The starting design is a nanobody of 117 residues that sits against the strands and adjoining loops of its target, a DUF6504 domain-containing protein from Micrococcaceae. All structures and binding outcomes described here are computed, not measured.

Target sequence: MSVDPSAHPAAATVWTTPAGAPERLVWCGRRFVVVAKPIAWMDRTSWWESPVRVAAGQAAQVVERPMWQVTAKALDNAELLIFDLAVSSGDQWPITAVYD

Starting design: QVQLAESGGGLVQPGGSLRLSCSASGGSSDFLLMGWYRQAPGKQRELVASIDDMGGVTTNYADSVKGRFTISRDNVEKRVYLEMNNLKPEDTAVYYCNALWNYDEYWGQGTQVTVSS

Predicted complex (target, then binder):
Amino acid sequence: MSVDPSAHPAAATVWTTPAGAPERLVWCGRRFVVVAKPIAWMDRTSWWESPVRVAAGQAAQVVERPMWQVTAKALDNAELLIFDLAVSSGDQWPITAVYD
Amino acid sequence: QVQLAESGGGLVQPGGSLRLSCSASGGSSDFLLMGWYRQAPGKQRELVASIDDMGGVTTNYADSVKGRFTISRDNVEKRVYLEMNNLKPEDTAVYYCNALWNYDEYWGQGTQVTVSS
Repeated sequence: MSVDPSAHPAAATVWTTPAGAPERLVWCGRRFVVVAKPIAWMDRTSWWESPVRVAAGQAAQVVERPMWQVTAKALDNAELLIFDLAVSSGDQWPITAVYD
Repeated sequence: QVQLAESGGGLVQPGGSLRLSCSASGGSSDFLLMGWYRQAPGKQRELVASIDDMGGVTTNYADSVKGRFTISRDNVEKRVYLEMNNLKPEDTAVYYCNALWNYDEYWGQGTQVTVSS
């Protein structure tokens, strides 16, 4: 089932390759494996439109933010979803869009 | 090039057991996901079982096979196994090995499992 980008998307827990590309993720308790080469770009708009799980007194405006689009297969039922992910310093990466 | 080869299929009576094996060559022991799918005549291919290494070894099973089938993995020999017990006629299908490596998905050519009623 597709998630509307305007519906408060959650973060995913993301594992990466040594080069930093997403390889596996968990979202809404469901485990996914990336099944196609991820697509990278830089988002030039601020990230304040995405939920901030922990507000460090400064909801920082990020002028340029690395992004990945991944095609991922759910391990429970083989569903394919496409995720737009914002790179984060931890393992919790904001999801900016989900497509089916 | 990654190649997957299935073995262990065959004809068995209801209530019987089979053990499928899938060997991987041309890749490495760092396959993220390995698993088994099946396709019966006139039906869509369906996931049977999968095993992954996300934060530890985790398995998944289709509801129709839970408690009867067991997936396991041998990283040293680069094999994945499907132990099928208490087989039923509805388990009759071609069984395909599946693996994910380096953002690609690979399939074996399939092995026939037939459970005669």

Numbering runs sequentially along each chain and follows no antibody scheme. In the binder's CDR2, Asp52 forms a salt bridge with target Arg31. In CDR3, Tyr103 lies among target Pro22, Val34 and Ala36 to Pro38, while Glu105 pairs with target Lys73. CDR1 and the framework add further contacts.

The first design, L32S+T58N, replaces Leu32, which rests on target Glu23, Arg24 and Val33, and Thr58, which meets target Arg31. Against the start, predicted binding is better, and this becomes the running best. Ser32 only grazes target Arg24, Asn58 stays against Arg31, and binder Asp53 gains a salt bridge to Arg24. The smaller serine may make room for that pairing, although neither substitution is tested alone.

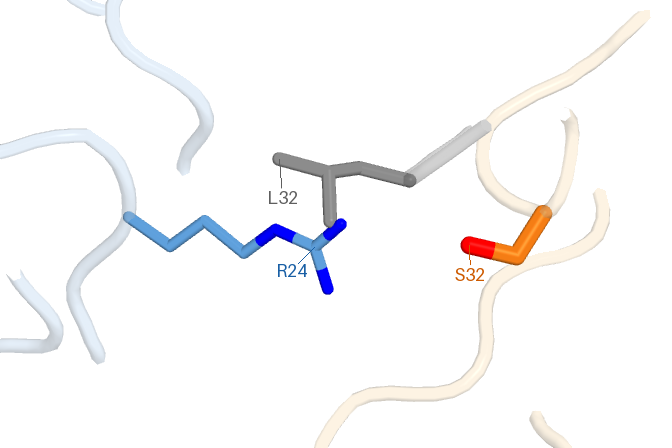
L32S beside target Arg24, with the old binder laid onto the new pose, the old side chain gray, the new one orange and the target blue. Dashes in these pictures mark polar contacts in a single prediction; only those that persist from model to model count as bonds in the text.

M54V shortens a CDR2 methionine that lies across target Trp15, Arg24, Leu25 and Arg31. Here the substitution lowers predicted binding and is set aside. Val54 reaches only Trp15 and Arg24, and binder Asn60 loses its hydrogen bond to Arg31. Valine is probably too short to span this patch.

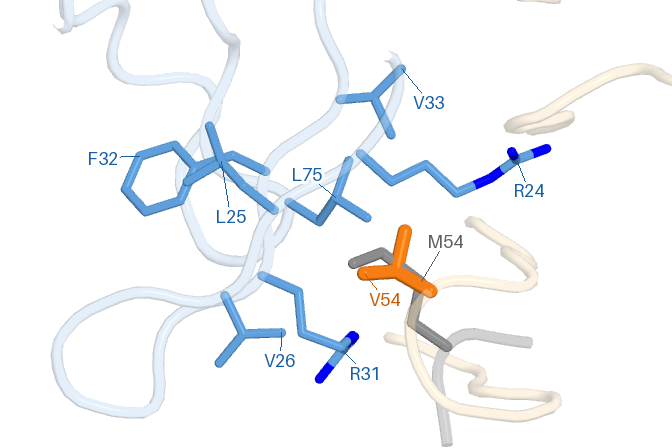
M54V with target Arg24, Leu25, Arg31 and their neighbors.

M54W+V57P alters the same methionine along with Val57, which has no lasting contact with the target. With both present, the binder's predicted hold stays about the same, and the running best stands. Trp54 extends to target Val26, Phe32 and Leu75, while Pro57 remains unengaged. The wider coverage may be offset by the loss of three polar links, from binder Asp53, Asn60 and Tyr103 to target Arg24, Arg31 and Ala36, respectively.

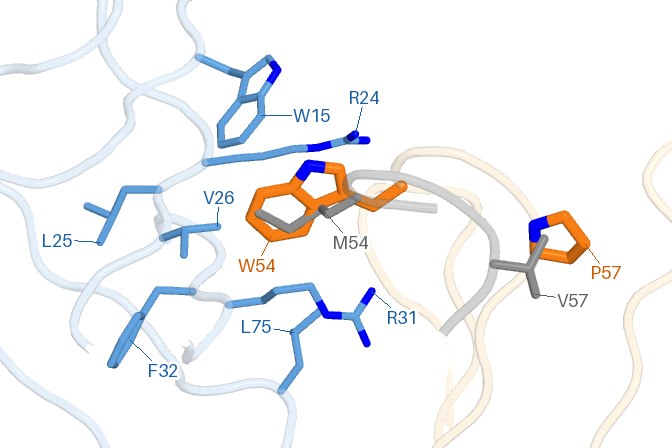
M54W+V57P with target residues including Trp15, Val26, Phe32 and Leu75.

D104L replaces a CDR3 aspartate that just brushes target Val35. Under D104L, modelled binding is worse, so Asp104 stays. Leu104 finds no stable partner, and neighboring Tyr103 loses its backbone hydrogen bond with target Ala36. This suggests that position 104 influences how the loop sits.

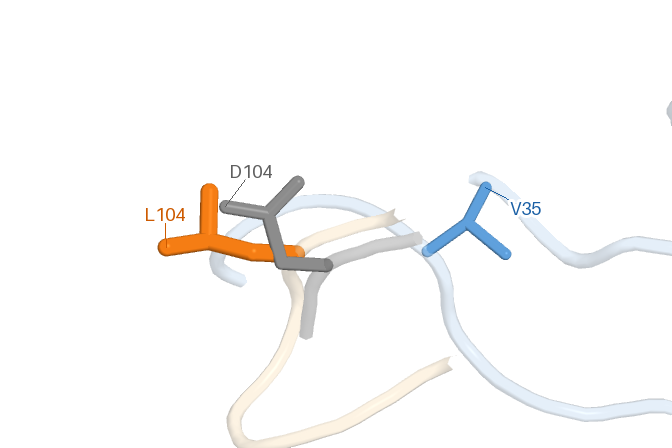
D104L beside target Val35.

L33Y+Y103I+E105H changes Leu33, which touches target Arg24 and Val33; Tyr103, which hydrogen-bonds to the target backbone at Pro22 and Ala36; and Glu105, the partner of target Lys73. Relative to the running best, the prediction is worse, and the design is dropped. Tyr33 meets target Val33 and Leu75. Ile103 gains a backbone hydrogen bond to target Glu23 but gives up Pro22, Val34 and Ala36, and His105 trades the salt bridge for a hydrogen bond to the backbone of target Val34. Losing the ring or the charge could outweigh the new contacts.

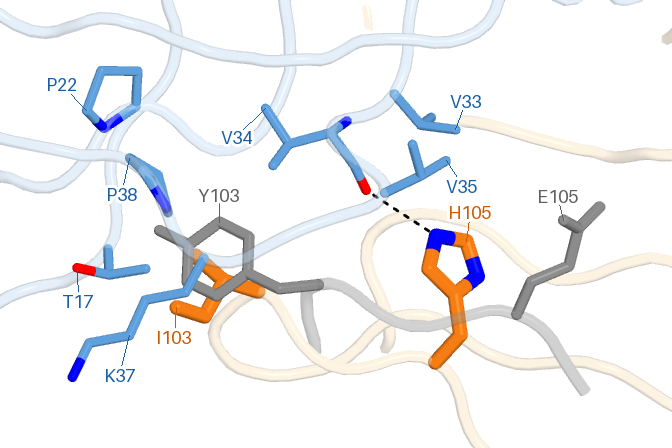
Y103I+E105H with target Thr17, Pro22, Val34, Val35 and Pro38.

D52E+D53W replaces the aspartates paired with target Arg31 and Arg24. Here the substitutions sharply lower predicted binding and are not kept. Glu52 bridges both arginines, but Trp53 makes no lasting contact, and binder Met54 and Asn60 both lose hold of target Arg31. The longer acid or the bulky tryptophan may disturb the surrounding fit.

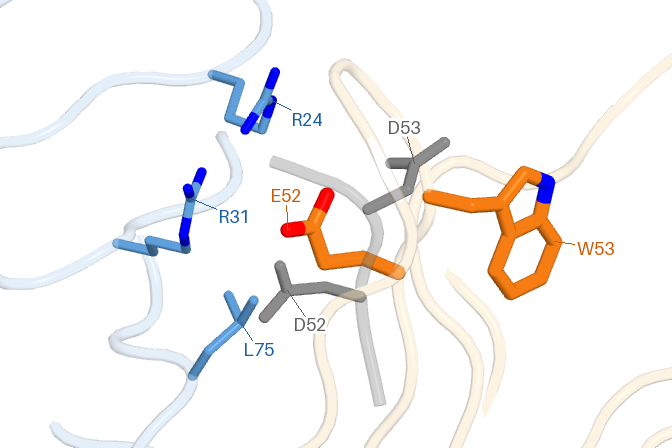
D52E+D53W with target Arg24, Arg31 and Leu75.

D52S+Y103L removes the acid facing target Arg31 and the ring lying between target Pro22 and Pro38. With both substitutions present, the hold is expected to loosen greatly, and neither is retained. The binder cannot be placed reliably, so its new contacts are unknown. Two anchoring points are plausibly weakened at once.

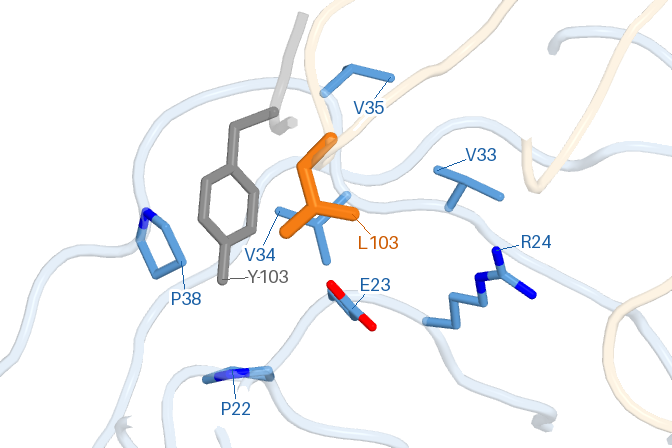
Y103L laid onto the earlier design's pose, near target Pro22, Val34 and Pro38.

N58D+Y103S+E105Y changes the residues that meet target Arg31, the Pro22 and Pro38 patch, and Lys73, respectively. Under this combination, computed binding is far worse, and the running best is unchanged. No dependable pose emerges. The loss of both ring packing and a salt bridge from CDR3 is a likely contributor.

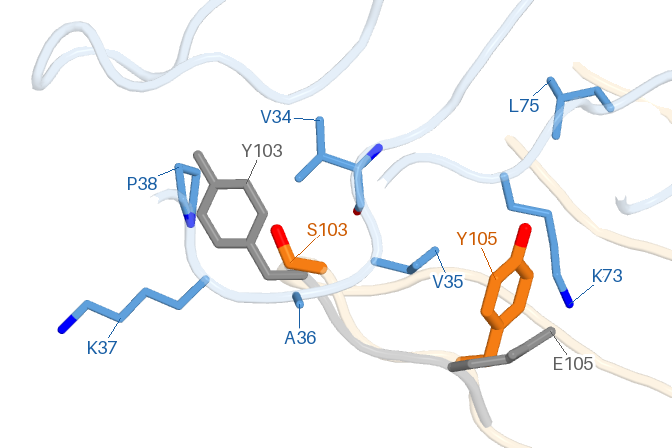
Y103S+E105Y laid onto the earlier design's pose, with target Val34 to Pro38 and Lys73.

L33V trims the CDR1 leucine that contacts target Arg24 and Val33. Compared with the running best, predicted binding is better, and the substitution is carried forward. The new valine keeps target Val33 and touches Leu75 in place of Arg24. A compact hydrophobic side chain may fit more comfortably against these nonpolar residues.

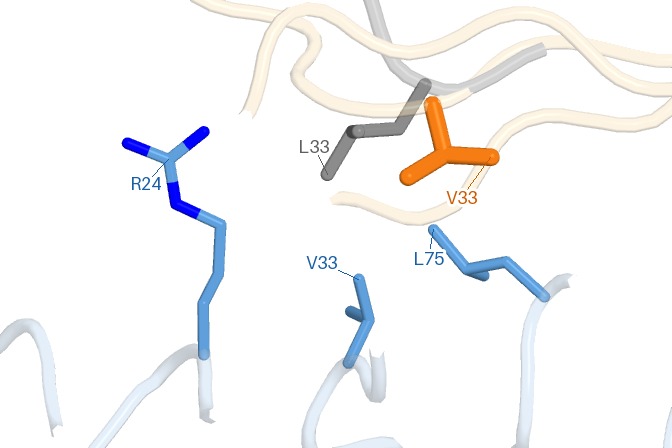
L33V with target Arg24, Val33 and Leu75.

D52Y replaces the aspartate that pairs with target Arg31 and lies against Leu75. Here the substitution greatly lowers modelled binding and is discarded. Tyr52 still touches both residues but cannot form the salt bridge, and binder Asp53 and Asn58 lose their contacts with target Arg24 and Arg31. Packing alone apparently cannot stand in for the charge pair.

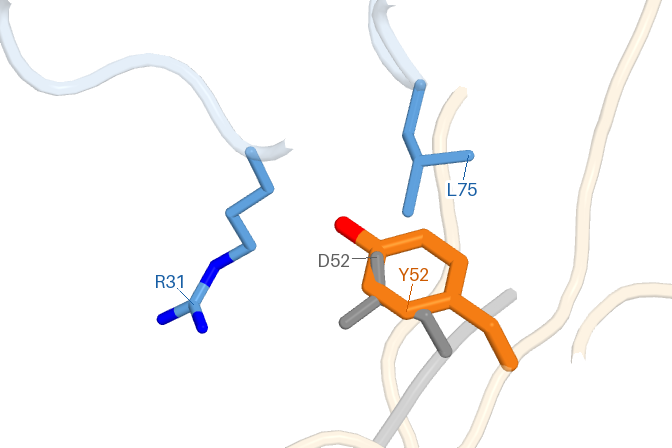
D52Y with target Arg31 and Leu75.

Y103R exchanges the tyrosine that now hydrogen-bonds to the backbone of target Ala21 and Pro22 and rests on Val34, Lys37 and Pro38. With arginine present, the predicted hold loosens markedly, so Tyr103 stays. No reliable placement is found. A flexible, positively charged chain is probably a poor replacement for a flat ring among prolines, a valine and a lysine.

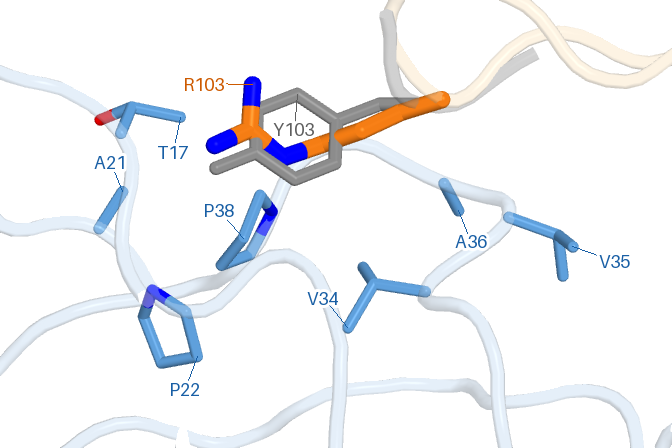
Y103R with target Ala21, Pro22, Val34 and Pro38.

M54W+Y103F+D104N changes the methionine over target Trp15 and Arg31, the tyrosine bonded to target Ala21 and Pro22, and the aspartate at the edge of target Val35. Under these substitutions, predicted binding is better, and all three enter the running best. Trp54 again adds target Val26, Phe32 and Leu75. Phe103 lacks the hydroxyl but keeps the backbone bond to target Ala36 and adds packing against Thr17 and Ala21, while Asn104 stays peripheral. Binder Leu47 gains target Ala78, and binder Asp53 loses its salt bridge. Broader aromatic packing may explain the gain, but no single substitution can be credited, and Trp54 brings no net benefit in its earlier pairing with Pro57.

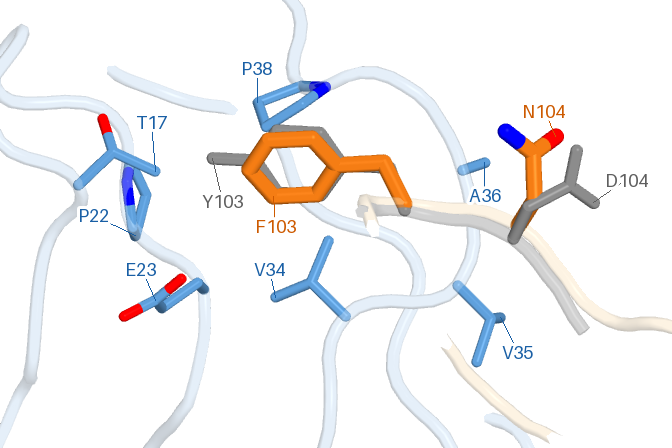
Y103F+D104N with target Thr17, Pro22, Val35, Ala36 and Pro38.

D52S+N58G+F103Y alters two residues that contact target Arg31 and returns the hydroxyl to the ring beside target Pro22. Against the running best, the prediction is far worse, and the design is dropped. Its pose is too uncertain to yield contacts. Since earlier designs accommodate Tyr103, the CDR2 substitutions are the likelier cause.

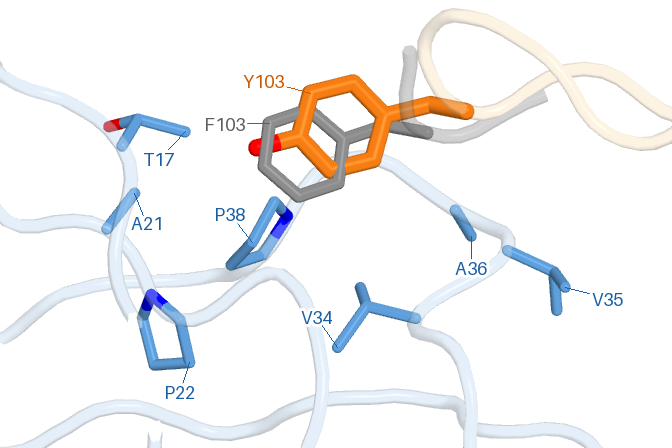
F103Y with target Thr17, Ala21, Pro22 and Ala36.

N98I+F103L+E105Q replaces Asn98, which skims target Lys73, Phe103, which covers the target patch around Pro22, and Glu105, which pairs with that lysine. Here the combination steeply lowers computed binding and is not adopted. The binder has no well-defined position. Removing the ring and neutralizing the acid may both contribute.

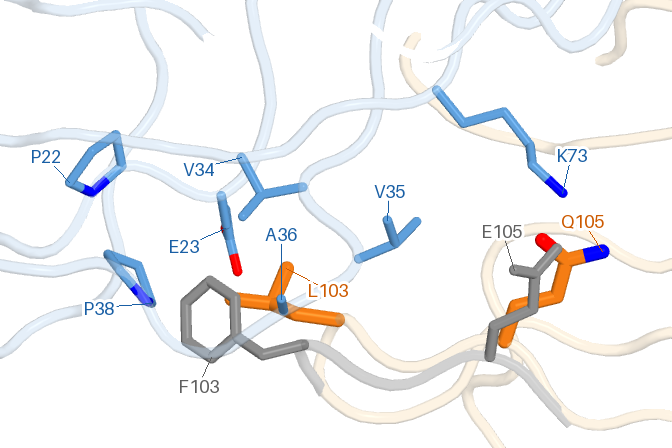
F103L+E105Q laid onto the earlier design's pose, with target Pro22, Val34, Pro38 and Lys73.

V33L+D52V+E105D changes the binder's contacts with target Leu75, Arg31 and Lys73, respectively. With all three present, the hold is predicted to loosen greatly, and the running best stands. Asp105 preserves its salt bridge, but Val52 has no steady partner and Leu33 only grazes target Val33 and Lys73. Binder Leu47 also leaves target Asn77 and Ala78, and binder Phe103 loses its backbone bond. The missing charge at position 52 is a likely factor.

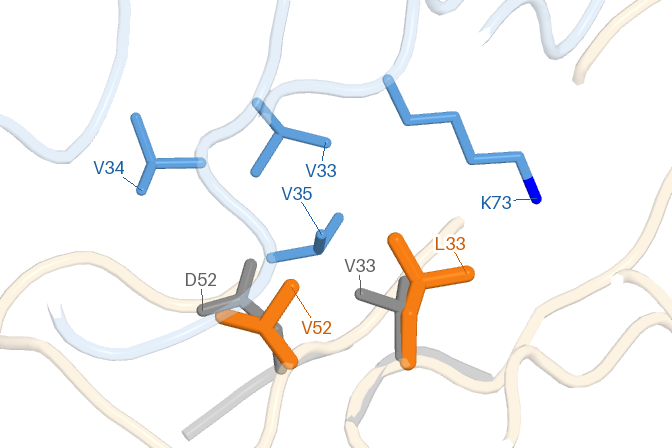
V33L+D52V with target Val33 to Val35 and Lys73, the old binder laid onto the new pose.

D52P+N58H+L100F replaces two partners of target Arg31 and the CDR3 leucine resting on target Val33 and Val35. Under this set, modelled binding is far worse, and none is kept. No trustworthy pose results. Proline removes the charge and may distort CDR2, while the separate effects of His58 and Phe100 remain unknown.

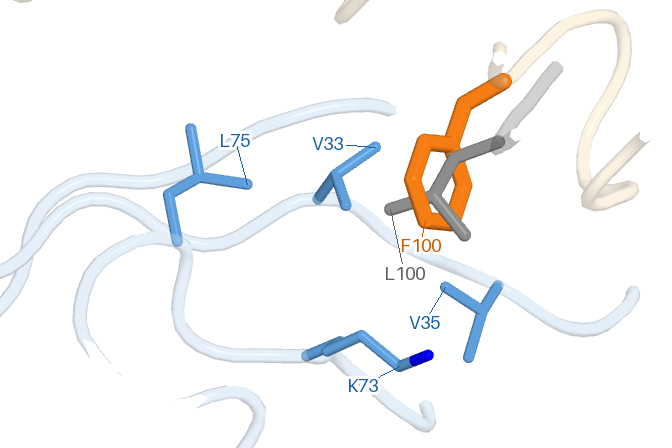
L100F with target Val33, Val35, Lys73 and Leu75.

F103T changes only the ring that reaches from target Thr17 and Pro22 to Pro38. Relative to the running best, predicted binding is far worse, so Phe103 stays. Thr103 retains the backbone bond with target Ala36 but packs only against Glu23 and Val34. That bond appears insufficient without the ring's broad surface.

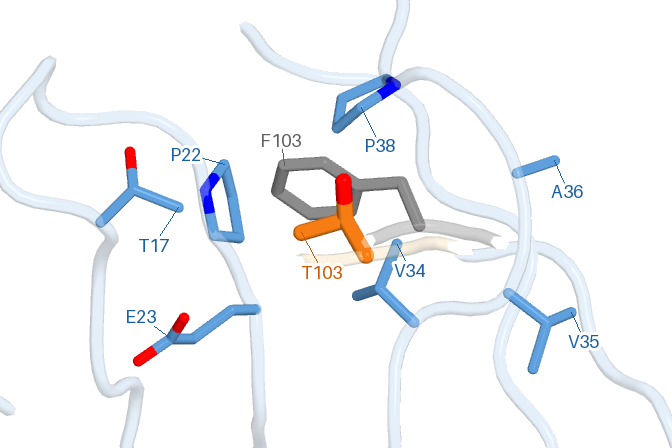
F103T with target Pro22, Glu23, Val34, Ala36 and Pro38.

D52Y, now alongside Trp54, again replaces the aspartate paired with target Arg31. Here it strongly lowers predicted binding and is set aside. The binder shifts, and Tyr52 has no persistent contact. Binder Tyr37, Leu47 and Trp54 lose their links to target Lys73, Ala78 and Val26, respectively, suggesting that Asp52 helps orient the whole interface.

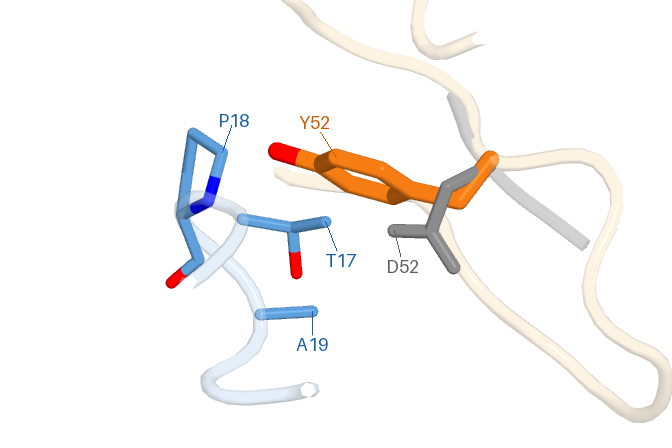
D52Y with target Thr17, Pro18 and Ala19, the old binder laid onto the new pose.

D52G+N58F replaces the aspartate and asparagine that meet target Arg31. With this pair present, the expected hold loosens severely, and the running best is retained. The complex cannot be modelled with confidence. The outcome is consistent with loss of the salt bridge, although the bulk of Phe58 could also matter.

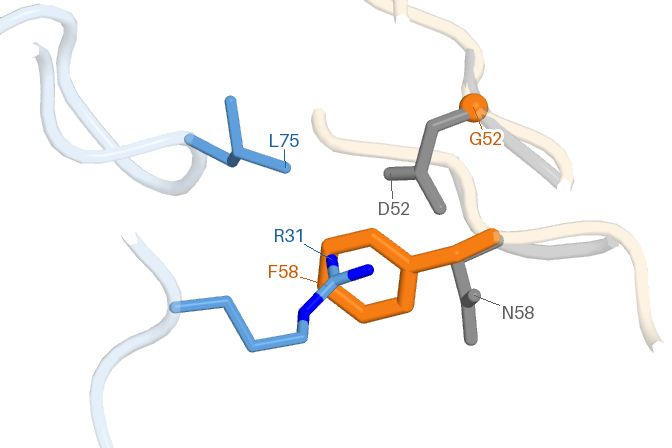
D52G+N58F laid onto the earlier design's pose, with target Arg31 and Leu75.

The best design overall carries L32S+L33V+M54W+T58N+Y103F+D104N. It is predicted to bind far better than the start, and its interface is modelled with confidence.

Final design: QVQLAESGGGLVQPGGSLRLSCSASGGSSDFSVMGWYRQAPGKQRELVASIDDWGGVNTNYADSVKGRFTISRDNVEKRVYLEMNNLKPEDTAVYYCNALWNFNEYWGQGTQVTVSS

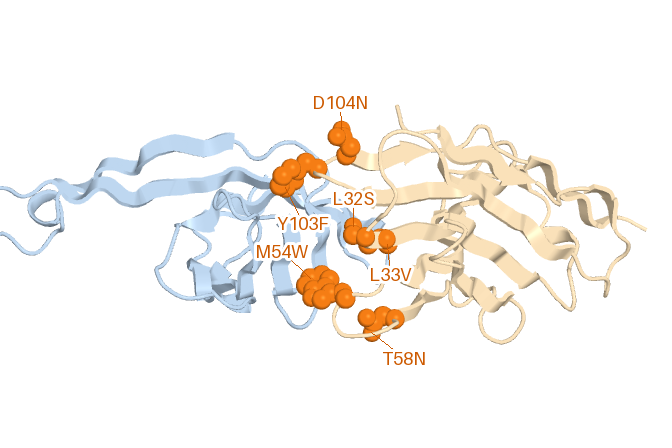
The final complex, with the target pale blue, the binder pale orange and the side chains that differ from the start as orange spheres.

Against this target, the predictions most clearly favor two binder features: an aspartate at 52 facing target Arg31, and an aromatic ring at 103 among target Pro22, Val34 and Pro38, with a backbone bond to Ala36. Phenylalanine and tyrosine both serve at 103. Position 54 suits a large hydrophobic side chain, methionine or tryptophan, and position 33 a compact valine against target Leu75. The favored design also has small polar residues at 32, 58 and 104, Leu100 on target Val33 and Val35, and Glu105 and framework Tyr37 on target Lys73, although their individual contributions are less well established. The predictions argue against valine at 54, leucine at 104 and, above all, losing the ring at 103 or replacing Asp52.